Client: A methionine lies amid the greasy side chains of the site I want to bind on the phage XkdN-like protein.

The target sequence is: MTASVSDFLLENVESPVKHEQVKFKRFKSPFEIKSLNMKEISSLRKEATRRVLNKKTHQYENDTDQDKFSGLVMERAVVSPSLNNEELQKSYGCIADPSGLLQTMLTAGEYSELSDRVMEICGLNDDSDDAEVLKDEAKN

My starting minibinder is: DEFSRESIERIIRRAKRNGMSSKSTRALVRRYIKELSKRFGDEDEVRSLNNFAFFLIFQFYDV

Consultant: That is the target's M119. The binder's third helix lays F54 and F58 against it and nearby F69 and V73, while the second helix presents R26 and R30 to the acidic stretch around target D116. Every structure and outcome here is a computed prediction, with no assay behind it. Each trial is compared with the parent, the best design so far.

Client: Does the N50Y variant lose affinity for the target?

Consultant: No, it is predicted to gain affinity, and becomes the parent. The binder's N50 only grazes target S112, whereas tyrosine packs against it. The larger ring probably covers surface that asparagine leaves open.

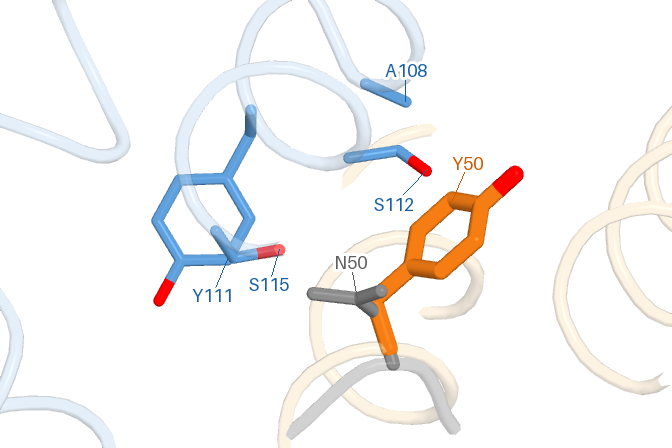
N50Y near target Y111 and S112, with the old side chain gray, the new one orange and target residues blue. In every panel, a dashed line is a polar contact in that particular model; the discussion ignores those that don't recur across predictions.

Client: Is K16R with K23W and F55V an upgrade?

Consultant: No, a large predicted downgrade, with no reliable placement on the target. In the parent, K16 pairs with target D127, K23 is peripheral, and F55 rests on target T64, Q66 and F69. Valine could leave that surface uncovered, though the three mutations can't be separated.

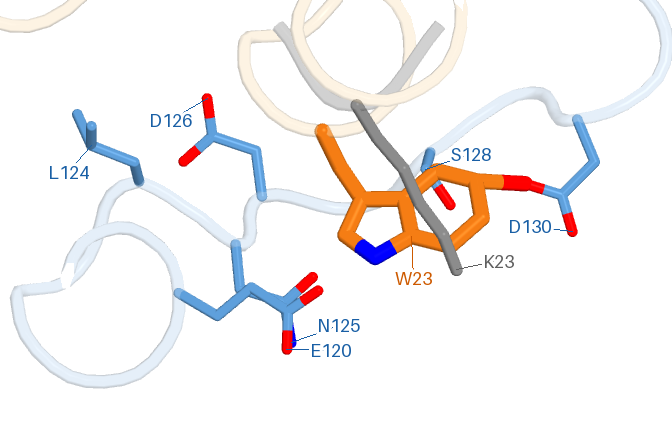
K23W beside target E120, N125 and D126.

Client: Are M20Q, R47P and Y61F together expected to increase affinity?

Consultant: No; a steep decrease is expected, and the binding mode becomes uncertain. The parent's M20 hardly reaches the target, Y61 bonds through its backbone, and R47 hydrogen-bonds to the backbone of target L106. Proline can't make that bond and tends to break helices, so it is my main suspect.

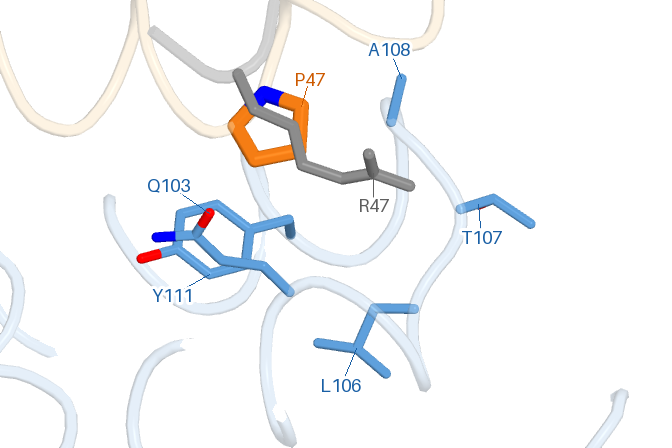
R47P near target Q103, L106 and A108.

Client: Does the variant with K23Q, S24A and R47A lose affinity?

Consultant: Yes, much is predicted to be lost, and no convincing complex emerges. The binder's K23 and S24 make little contact, while R47 lies against target Q103 and A108. Alanine may be too small there, although it isn't tested alone.

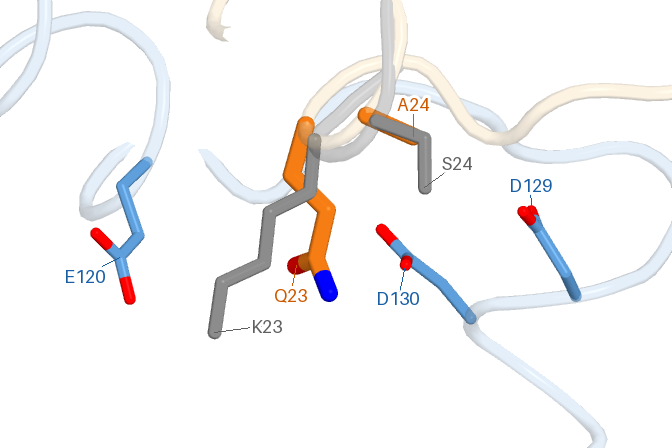
K23Q and S24A laid onto the parent's pose, with target E120, D129 and D130.

Client: Is E43Y plus D62H an upgrade?

Consultant: No, a severe downgrade in the prediction, with no dependable pose. The parent's E43 hydrogen-bonds to the backbone of target A108, and D62 just brushes target M38 and L124. A bulky ring may fit poorly at 43, but either mutation could be responsible.

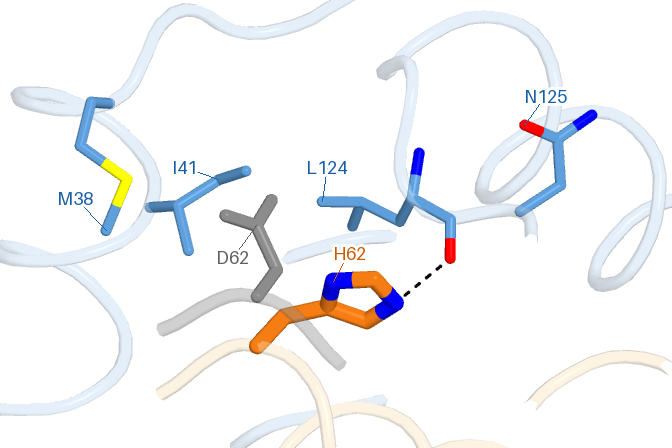
D62H near target M38, L124 and N125.

Client: Is S22Y with F54E expected to increase affinity?

Consultant: No; a large decrease is expected, and the binder finds no clear position. Its S22 hydrogen-bonds to target D126, and F54 nestles among target F69, V73, M74 and M119. Tyrosine might crowd the first spot, and glutamate would put a charge into the oily second one.

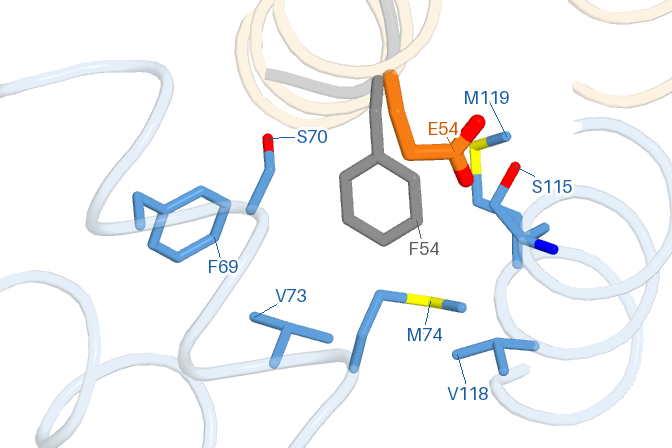
F54E laid onto the parent's pose, among target F69, V73, M74 and M119.

Client: Does the Q59E variant lose affinity?

Consultant: No, the prediction is a gain, and E59 is carried forward. Glutamine scarcely meets target R45, but glutamate, similar in length and negatively charged, forms a salt bridge with it. That apparently outweighs losing the bridge from binder K16 to target D127 and a backbone bond at binder Y61.

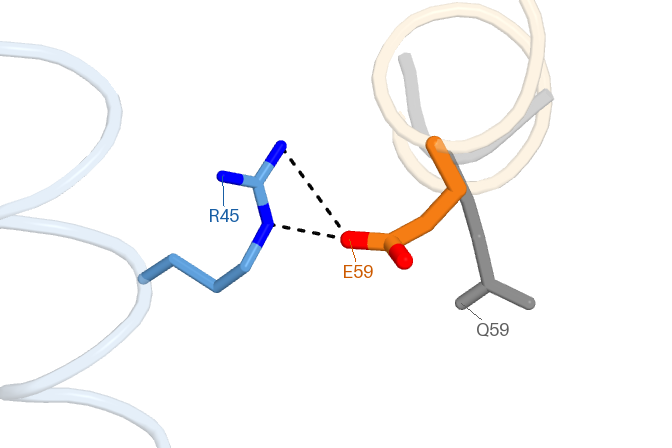
Q59E beside target R45.

Client: Is F55Y an upgrade?

Consultant: Yes, a predicted upgrade, and the new parent. Both rings pack against target T64, Q66 and F69, so the contacts don't explain the gain. A hydroxyl may simply suit this partly polar edge.

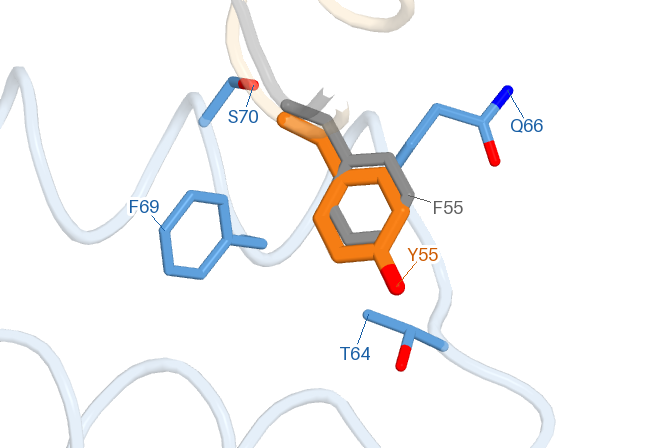
F55Y against target T64, Q66 and F69.

Client: Are R26P, F58V and E59D together expected to increase affinity?

Consultant: No; a sharp decrease is expected, with no trustworthy pose. The parent's R26 bridges to target D116 and E120, and F58 sits among target I41, F69, V73, M119 and L124. Proline removes the charge and may bend the helix, valine offers less bulk, and aspartate has less reach toward target R45. Any of these could contribute.

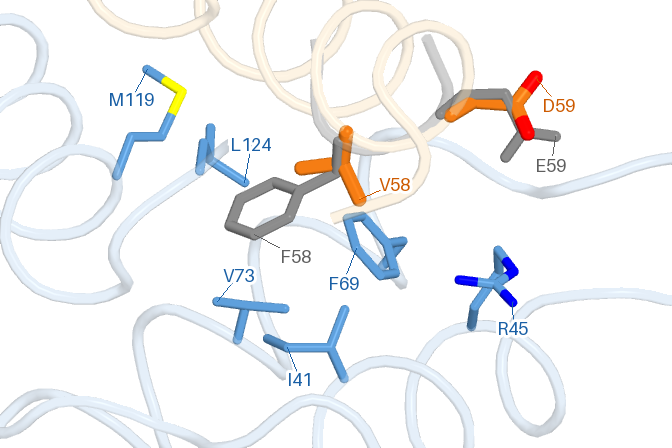
F58V and E59D laid onto the parent's pose, with target I41, R45, F69 and L124.

Client: Does the variant with Y55H and F58Y lose affinity?

Consultant: Yes, a heavy loss is predicted, and its placement is unresolved. Histidine offers a smaller ring to target T64, Q66 and F69, while tyrosine brings a hydroxyl to the nonpolar pocket that holds binder F58. Both are plausible costs.

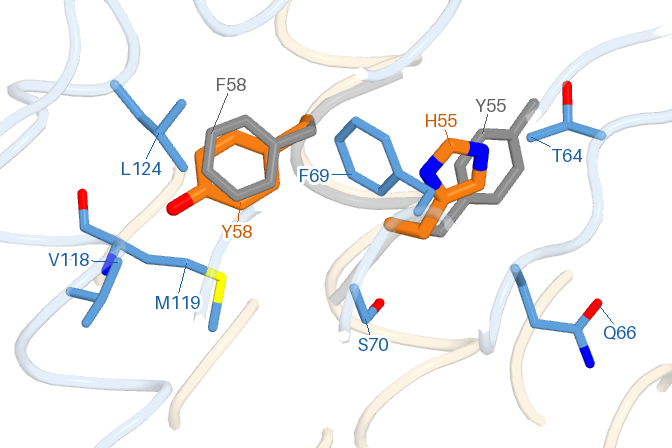
F58Y and Y55H laid onto the parent's pose, with target Q66, F69, M119 and L124.

Client: Is S22T with R47K and Y55R an upgrade?

Consultant: No, a major predicted downgrade. The binder's T22 adds a bond to the backbone of target L124, and K47 still bonds to that of Q103. However, R55 loses the tyrosine's contact with target T64, and binder R30 loses its salt bridge to D116. Giving up the ring at 55 may matter, but the blame can't be assigned.

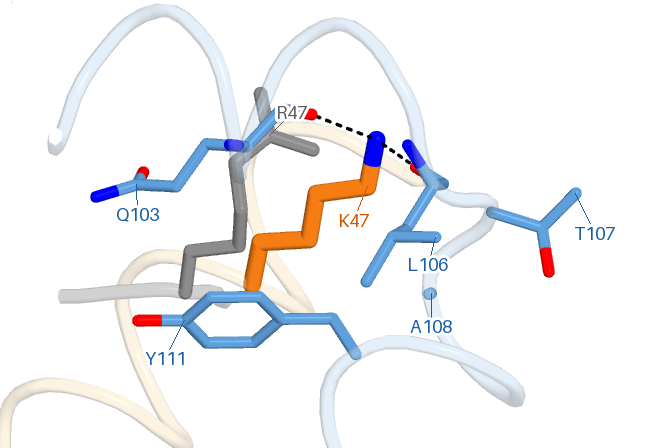
R47K near target Q103, L106 and Y111.

Client: Is E43H expected to increase affinity?

Consultant: No; a large decrease is expected. In this parent, E43 only skims target T107 and A108, and histidine makes no lasting contact. Binder D42 takes up A108, while V46 loses it and R47 loses target Y111. This end of the helix may sit differently, though the contacts hardly explain so large a drop.

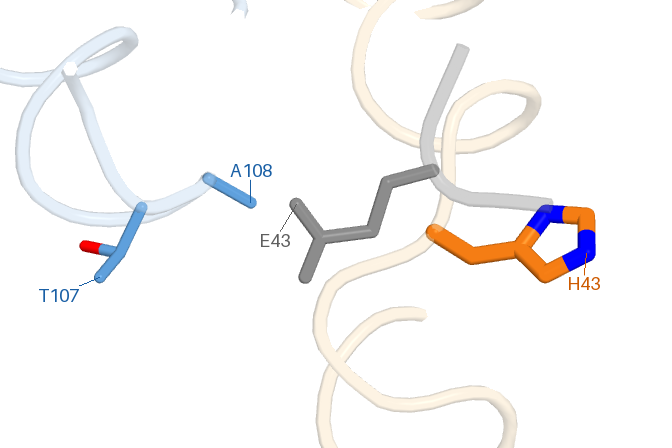
E43H beside target T107 and A108.

Client: Does the variant with F54E alone lose affinity?

Consultant: Yes, the predicted loss is drastic, and no credible complex remains. The binder's F54 is surrounded by target V73, M74, V118 and M119, where a carboxylate would presumably shed water without finding a positive partner. This mutation is enough to account for the earlier result with S22Y.

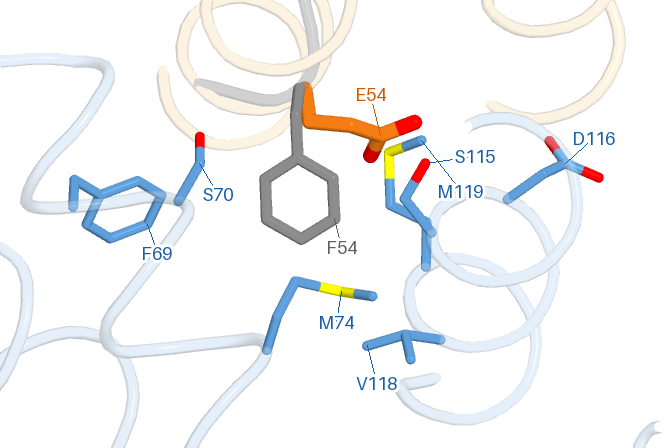
F54E laid onto the parent's pose, with target M74, V118 and M119.

Client: Is R47I plus N51M an upgrade?

Consultant: Yes, a large predicted upgrade, and both mutations join the parent. Isoleucine gives up arginine's bond to the backbone of target Q103 but still packs on Q103, A108 and Y111. Methionine drops asparagine's hydrogen bonds to target D67 and Y111, stays against both, and reaches Q103 too. Binder R5 also gains a salt bridge to D67. I infer that this stretch rewards nonpolar packing more than those hydrogen bonds, with the credit going to the pair.

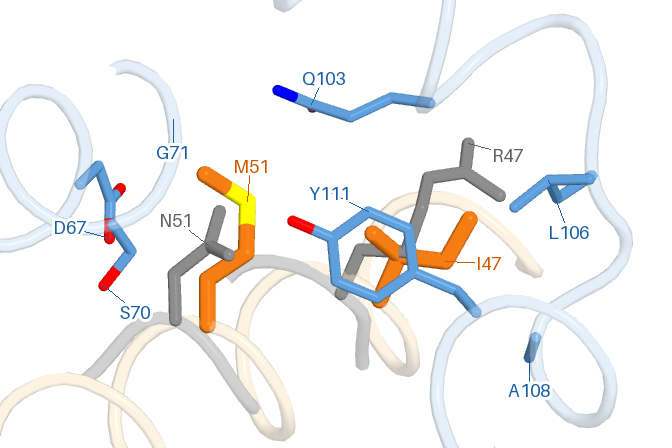
N51M and R47I near target D67, S70, Q103 and Y111.

Client: Is F52L with F58Y expected to increase affinity?

Consultant: No; a large decrease is expected. Leucine nearly lets go of target Q66, on which F52 rests. Tyrosine keeps target I41, F69 and L124 but loses V73, M119 and C122, and the binder shifts. That fits a pocket with no place for a hydroxyl, although F58Y never appears alone.

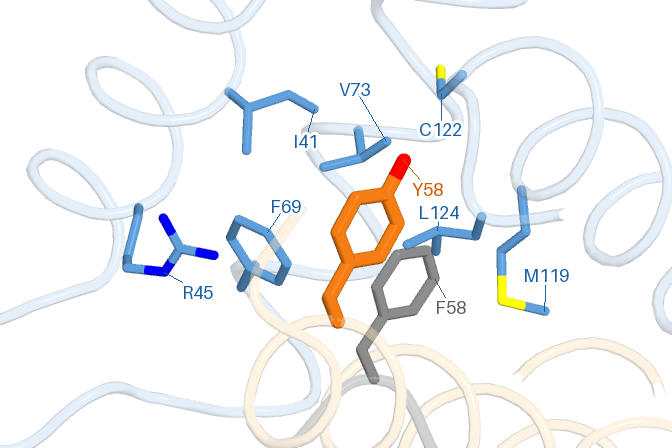
F58Y among target I41, F69, V73, M119 and L124.

Client: Does the variant with S22A, F54M and D62M lose affinity?

Consultant: No, it gains predicted affinity, and all three are kept. A22 gives up a hydrogen bond to the backbone of target L124, but packs on L124 and N125, and binder R26 now bonds to that backbone. M54 keeps the ring's neighbors except target S115, so an aromatic seems unnecessary there. D62 rests only on L124, whereas M62 also reaches target M38, C122 and G123. That wider nonpolar cover could explain the gain, but no mutation is isolated.

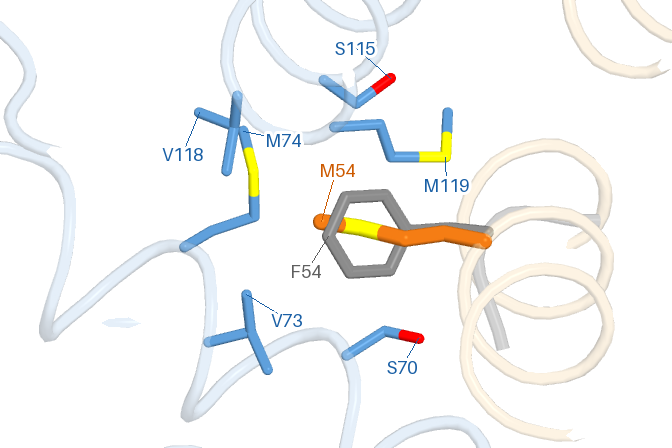
F54M among target V73, M74, V118 and M119.

Client: Is Y61F an upgrade?

Consultant: No, more of a predicted sidegrade, so Y61 stays. Either ring only grazes target L124, which suggests the hydroxyl does little for the interface.

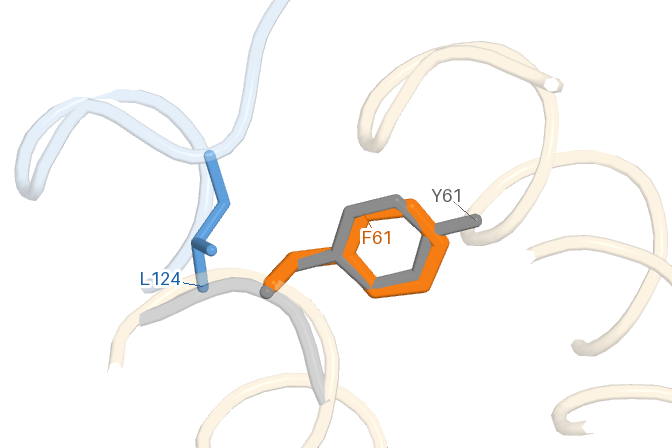
Y61F beside target L124.

Client: Is S48R expected to increase affinity?

Consultant: No; essentially no change is expected, and the parent stands. Serine and arginine both remain at the fringe of target D67. An opposite charge nearby seems to add little when no salt bridge forms.

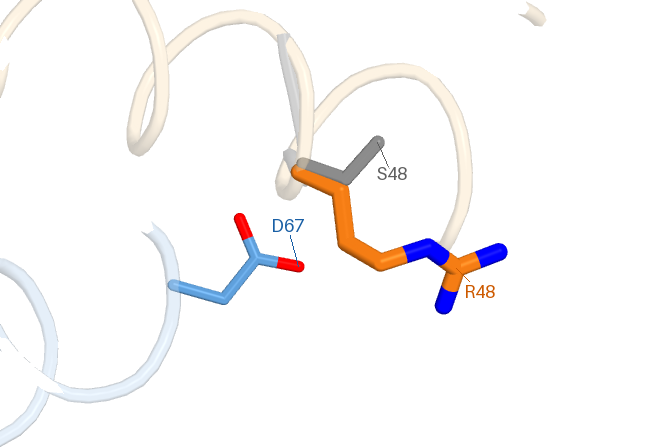
S48R near target D67.

Client: Which design comes out best overall?

Consultant: The one carrying S22A, R47I, N50Y, N51M, F54M, F55Y, Q59E and D62M. It is predicted to bind far better than the start, with a confidently modelled interface.

Its sequence is: DEFSRESIERIIRRAKRNGMSAKSTRALVRRYIKELSKRFGDEDEVISLYMFAMYLIFEFYMV

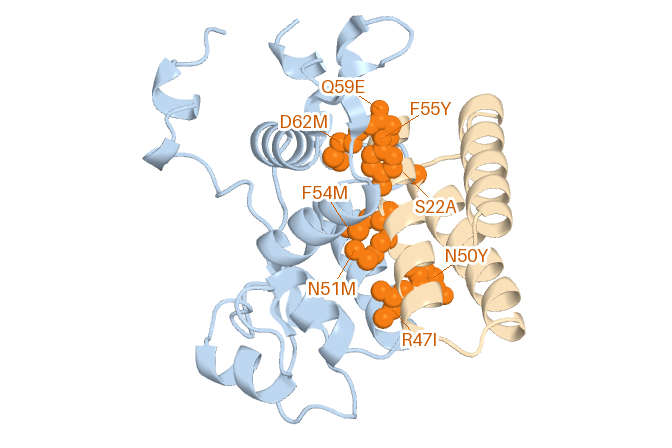
The final complex, with the target pale blue, the binder pale orange and side chains that differ from the start as orange spheres.

Client: What does this target want from a binder?

Consultant: The predictions favor a nonpolar face on the third helix. At its center, binder 54 takes methionine or phenylalanine against target V73, M74 and M119, and 58 keeps phenylalanine between target I41, F69 and L124. Isoleucine at 47 and methionine at 51 together cover target Q103 and Y111, and methionine at 62 extends the face toward M38. Tyrosine suits the more polar margins, at 50 over target S112 and at 55 over T64 and Q66.

Charges are favored around the rim, where they have partners: binder E59 with target R45, R26 and R30 with D116, and R5 with D67. The substitutions tried at 48 and 61 make little difference on their own.

The clearest things to avoid are glutamate at 54 and histidine in place of E43. With less certainty, since they appear only in combinations, the predictions also disfavor prolines within the helices, valine or tyrosine at 58, and valine, histidine or arginine at 55.